Client: My target is the bacterial L-ribulose-5-phosphate 3-epimerase UlaE: MKLYELGLYEKAMPNALTWYEKLAAAKDAKFDYVEMSIDASEEKISRIYMSREERLELIQDMYRADMPVRSMCVSALTKYSLGNSDEKLADRGMEIAVNAIRLAADIGARVVMIPGYDVYYEPSSEETKKRYFNNLKKVVEMAEKAGVMLGLETMENEFMNIVEKAMKYVTLCGSSYLKIYPDIGNLTNAAKMYKIDVLEDLYLGKGNLTSMHLKETLPGRFREVPYGTGHVDFESAIEKAWELGVRRYVAEFWYLDGEDWRKNLEETYAKLSAILNRQGGGSGT

My starting design is an 87-residue minibinder: MTTEELIKKTDILLAKTAKAVEESDKLQHEVMELKYYFQEFKVEYKKGAKDFSEIEKNLSEILKELIDKHPLFKELYDLIMELFKAQ

What does the site look like?

Consultant: Every structure and binding effect here is computed, not measured. The binder's second helix lies across mostly loop residues of UlaE. Binder Y36 hydrogen-bonds to the backbone of target N189 and nestles against N189, M193, P219, G220 and F222. Binder K35, K42 and E44 form salt bridges with target E156, E158 and K195, respectively.

Client: In the first round, would M32N+Y36T hurt the binder's grip?

Consultant: Yes, predicted binding is far weaker. Binder M32 rests on target E156 and F222, beside the tyrosine's niche, and the variant has no reliable placement. Smaller polar side chains probably leave that surface uncovered, though either swap could be responsible.

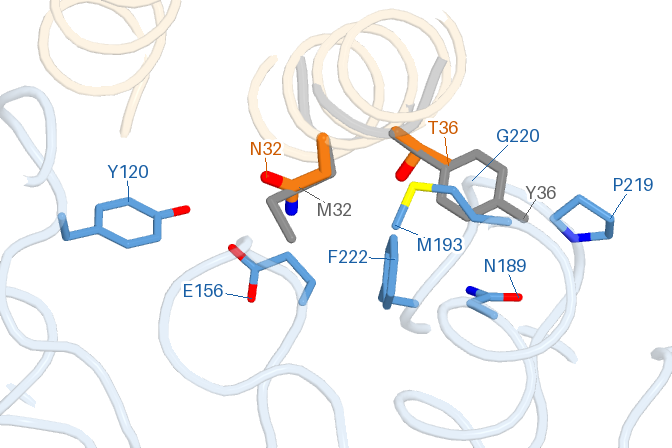
Y36T and M32N on the earlier pose near target M193 and F222, with old side chains gray, new ones orange and target residues blue. Each close-up shows one of several predicted models, with close polar atoms joined by dashes; the text counts only contacts that most of the models share.

Client: I'd welcome your opinion on whether Q28W+M32Y+Y36N+Q39L pushes affinity up or down.

Consultant: Far down, in the prediction. No convincing pose emerges. Binder Q28 has no steady contact to lose, but the Y36 ring goes, and leucine cannot reproduce Q39's hydrogen bond to the backbone of target E156.

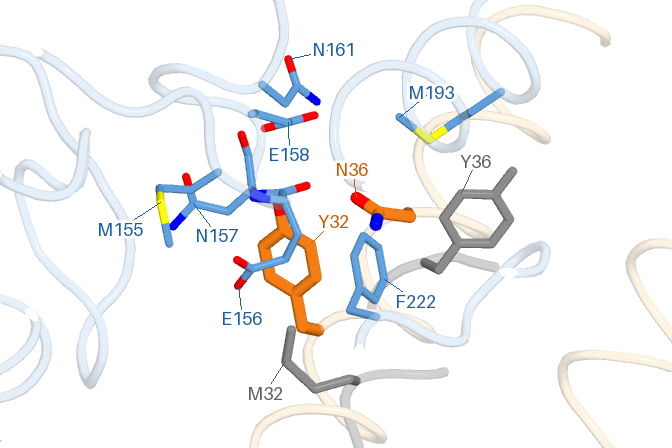
Y36N and M32Y on the earlier pose, near target E156, M193 and F222.

Client: Does K19M+E33V+E40L+K42I give better affinity than the starting design?

Consultant: No, much poorer predicted affinity. Binder E33 and E40 originally touch target G220 and M193, while binder K19 has no steady partner. Losing the K42 salt bridge to target E158 may matter, but the variant's position is too uncertain to tell.

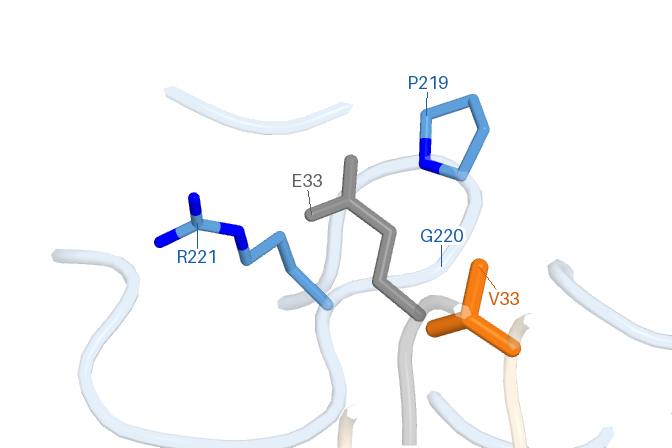
E33V on the earlier pose, beside target P219, G220 and R221.

Client: Does E33H improve complementarity at the interface?

Consultant: Yes, modelled binding improves, making this the best design so far. Glutamate touches only target G220, whereas histidine also reaches R221, perhaps because a flat ring suits that loop. Elsewhere, binder A18 and E22 settle against target Y121, and binder Q28 hydrogen-bonds to target Y120.

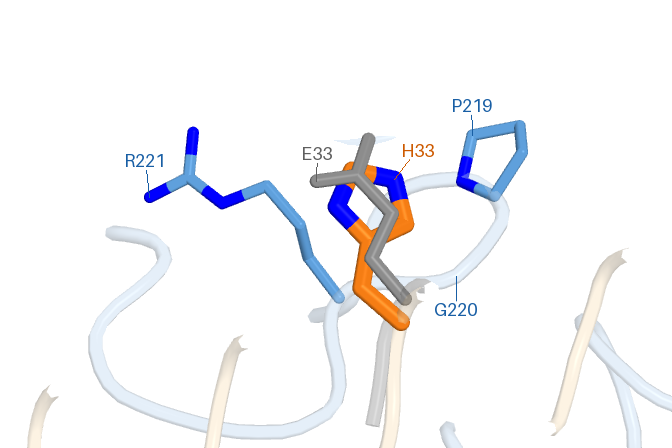
E33H beside target P219, G220 and R221.

Client: Would adding E40D hurt the grip?

Consultant: Yes, it is expected to weaken binding greatly. Binder E40 leans on target M193, and with aspartate no dependable pose appears. The charge is the same but the chain is a carbon shorter, so I suspect it offers methionine less nonpolar surface.

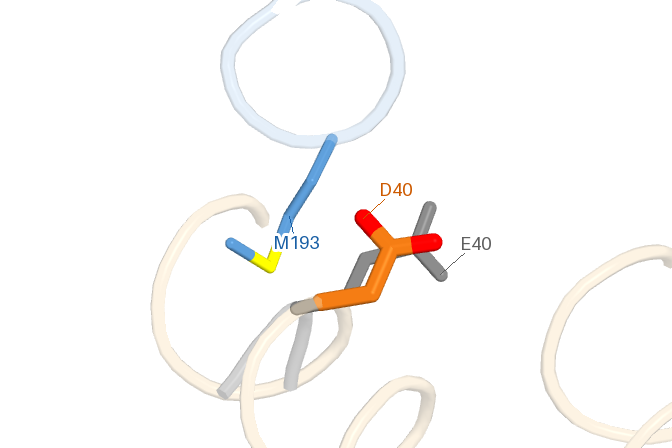
E40D beside target M193.

Client: Does K19L+Q28L+M32L+H33Y push affinity up or down?

Consultant: Sharply down, by prediction. Leucine forfeits binder Q28's hydrogen bond to target Y120, and the other swaps alter residues lying against target Y121, F222, G220 and R221. With no trustworthy pose, I can't single out a cause.

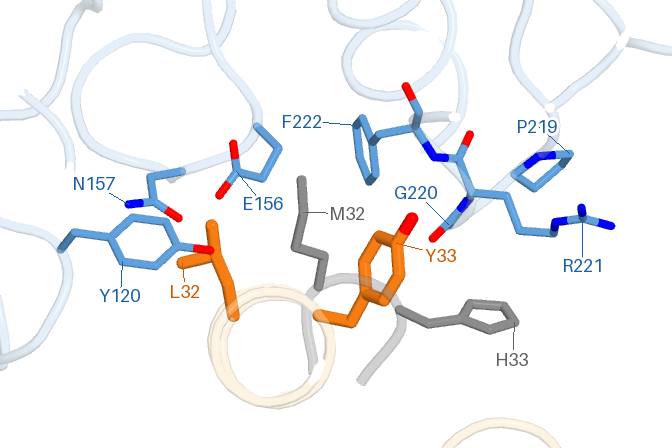
H33Y and M32L on the earlier pose, near target G220, R221 and F222.

Client: Does Y36W+E40L give better affinity than the best design so far?

Consultant: No, computed affinity is far poorer. Both original residues touch target M193, and the variant finds no clear placement. Tryptophan is bulkier and lacks tyrosine's hydroxyl, the likely partner for target N189's backbone, but this round doesn't separate the swaps.

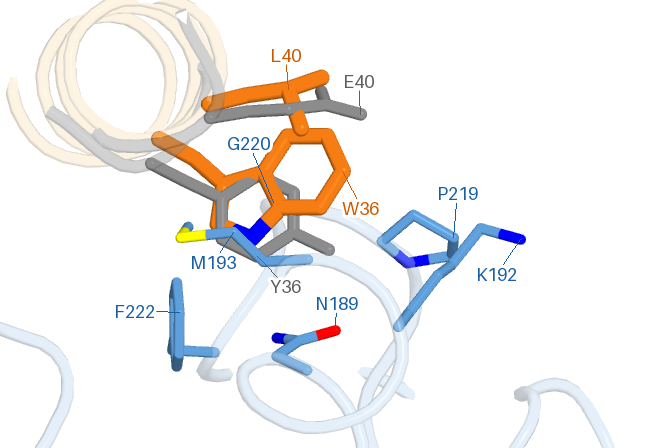
Y36W and E40L near target N189, M193 and F222.

Client: Does H29Q+M32I+K35M+E40V improve complementarity?

Consultant: Yes, predicted binding improves greatly, and all four join E33H in the best design so far. Binder Q29 still touches target R223, and binder I32 keeps target F222 while leaving E156. Binder V40 stays on target M193, now joined by binder V43. Binder M35 gives up lysine's salt bridge to target E156 and hydrogen bond to N157, and binder Q28 loses its bond to target Y120.

Better nonpolar packing may outweigh those polar losses, though no swap earns individual credit. Valine is short too, so length alone probably doesn't explain aspartate's result at position 40.

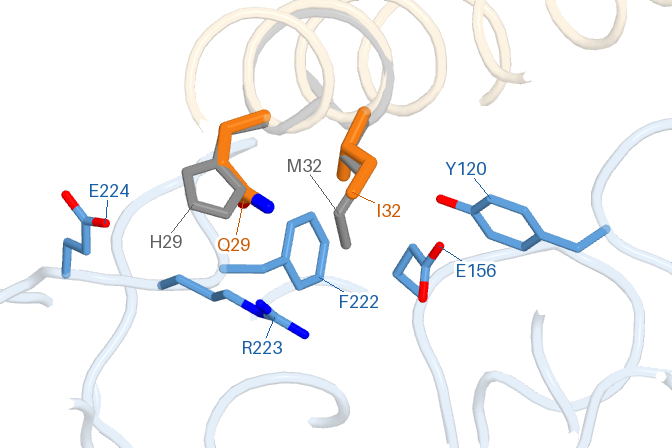
M32I and H29Q near target E156, F222 and R223.

Client: Would H33D+Y36L+Q39V+K42N hurt the grip?

Consultant: Yes, modelled binding weakens severely. No credible pose remains. In the best design so far, binder H33 hydrogen-bonds to target R221, and binder Q39 to the backbone of target E156 and E158. These swaps remove both side chains, along with the binder's Y36 ring and K42 charge, so several losses may add up.

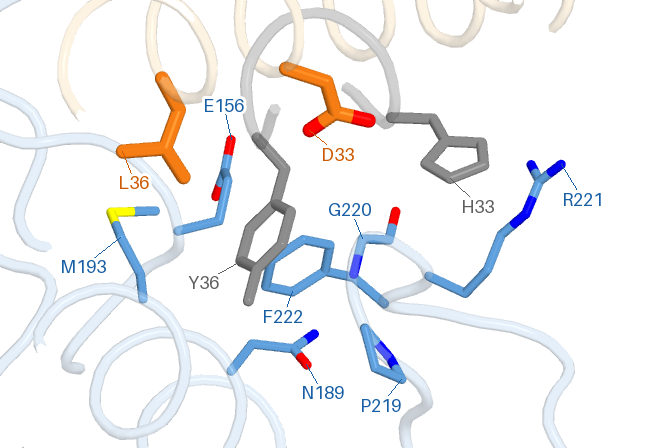
Y36L and H33D on the earlier pose, near target N189, R221 and F222.

Client: What's your opinion of Q39R alone, up or down?

Consultant: Predicted affinity goes far down. The binder shifts, the arginine only grazes target D106, and binder Y36 loses its hydrogen bond to target N189 and its contact with M193. Although target E156 and E158 are acidic, glutamine bonds to their backbone, which suggests that fit matters more here than opposite charge.

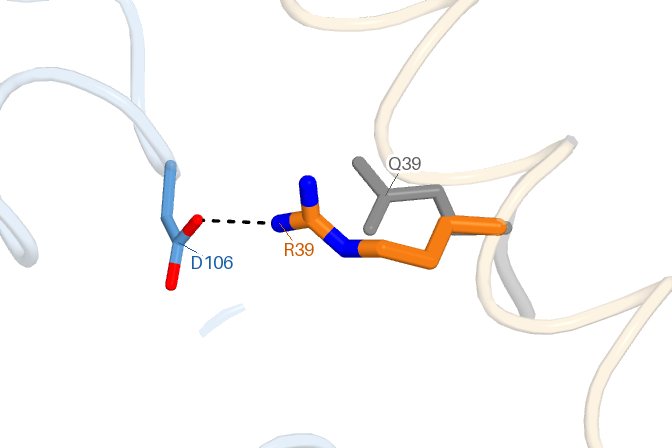
Q39R near target D106, with the old binder laid onto the new pose.

Client: Does I12K+Y36W give better affinity than the best design so far?

Consultant: No, poorer predicted affinity. Binder K12 still touches target P123. Tryptophan keeps tyrosine's neighbours and adds target K192, but the hydrogen bond to target N189 disappears, as does binder Q39's to target E156. Extra bulk seems not to replace those bonds, though I12K may contribute.

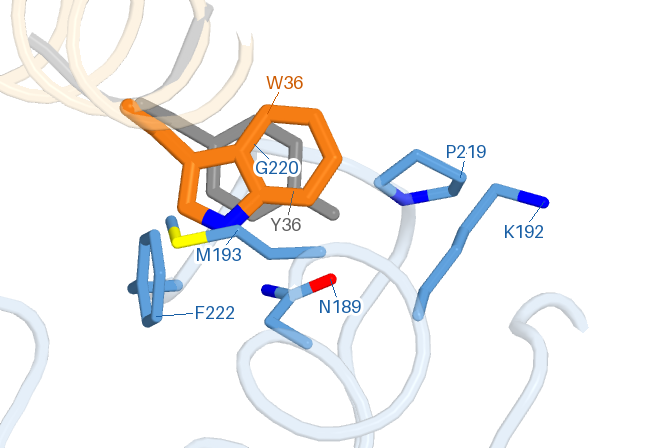
Y36W among target N189, K192, M193 and F222.

Client: Does A15Y+E22M+Y36V+V40W improve complementarity?

Consultant: No, computed binding is much worse. Binder V36 reaches only target E156 and F222, abandoning most of the tyrosine's niche, which is a plausible cause. Binder W40 stays on target M193, binder Y15 adds target P123, and binder position 22 trades target Y121 for Y120. Binder Q29 and H33 gain hydrogen bonds to target G220's backbone, but other contacts go, including binder E30's salt bridge to target R221.

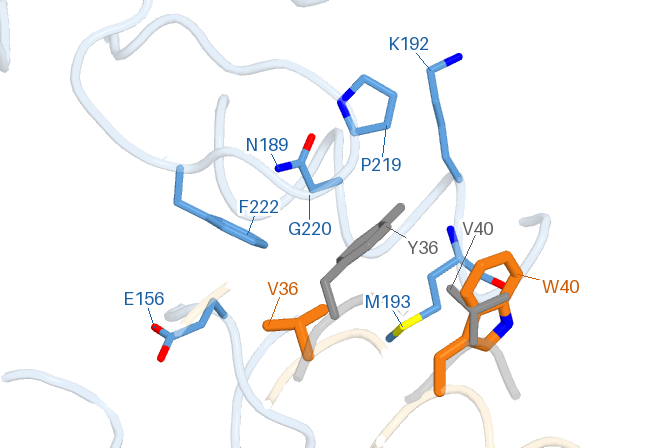
Y36V and V40W near target E156, M193 and F222.

Client: Would Q29R hurt the grip?

Consultant: Yes, the predicted loss is large. Arginine gains a salt bridge to target E224 but puts positive charge beside R223, which glutamine simply rests against. Binder K47 gains a hydrogen bond to target Y194's backbone, while the first helix loses contacts with target Y121, E122 and P123. Repulsion may be unsettling the fit.

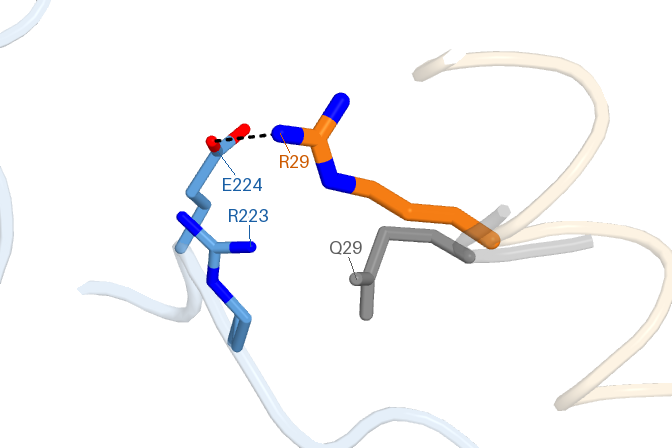
Q29R beside target R223 and E224.

Client: Which way does Q29W+K42Y push affinity?

Consultant: Steeply down, as modelled. The binder changes position and neither new ring finds a steady partner. The packing against target R223 and the salt bridge to E158 both vanish, and either loss could explain the move.

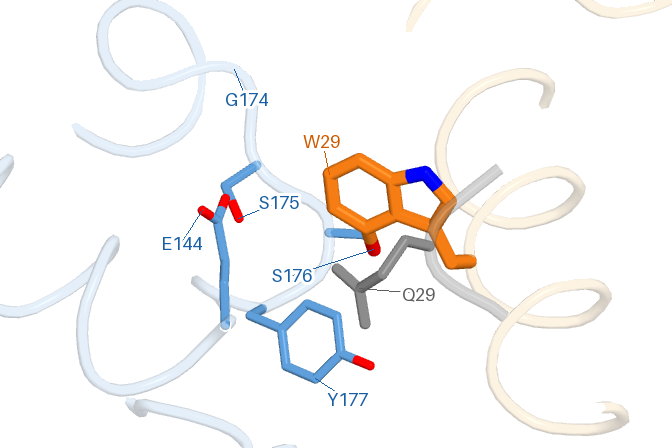
Q29W with target E144, S175 and Y177, the old binder laid onto the new pose.

Client: Does S24D+H33Y give better affinity than the best design so far?

Consultant: Yes, better predicted affinity, and both swaps stay. Binder Y33 lies against target G220 and R221, without histidine's hydrogen bond. Binder position 24, in a loop, has no steady contact before or after. Nearby, binder D25 gains a salt bridge to target R223, though it also nears the like-charged E224, and binder Q29 hydrogen-bonds to that glutamate. Either swap could drive the gain. H33Y also appears in an earlier losing round, so a poor combination needn't condemn every member.

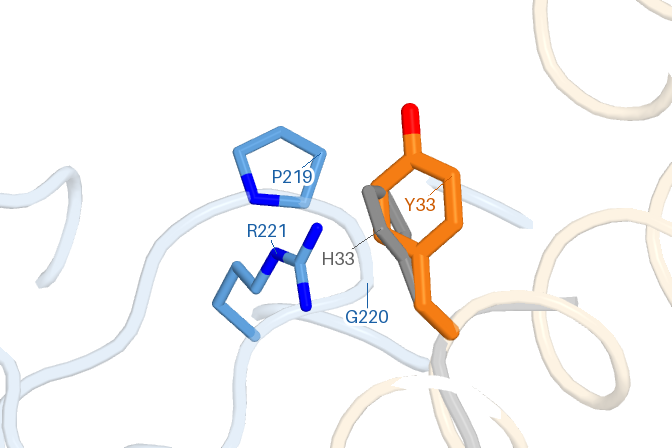
H33Y beside target P219, G220 and R221.

Client: Which design is best overall?

Consultant: That one, carrying S24D+H29Q+M32I+E33Y+K35M+E40V. It has a confidently modelled interface and is predicted to bind far better than the start: MTTEELIKKTDILLAKTAKAVEEDDKLQQEVIYLMYYFQVFKVEYKKGAKDFSEIEKNLSEILKELIDKHPLFKELYDLIMELFKAQ

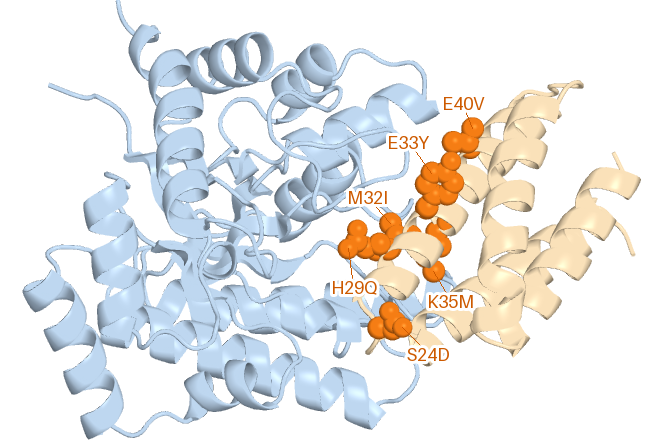
The final complex, with the target pale blue, the binder pale orange and side chains that differ from the start as orange spheres.

Client: So what does this target want from a binder?

Consultant: The predictions favor a helix with tyrosine at 36 and glutamine at 39, both hydrogen-bonded to target backbone. Around them, they favor compact nonpolar residues at binder 32 and 40 against target F222 and M193, a ring at binder 33 against target G220 and R221, and a neutral polar residue at binder 29 beside target R223. The best design also keeps binder K42 and E44 paired with target E158 and K195, and its first helix against target Y121 through P123.

On the binder, they disfavor arginine at 29 or 39 and aspartate at 40, each tested alone. Every variant replacing Y36 or K42 also fares worse, although that evidence, like the case for Q29, I32 and V40, rests largely on combined swaps.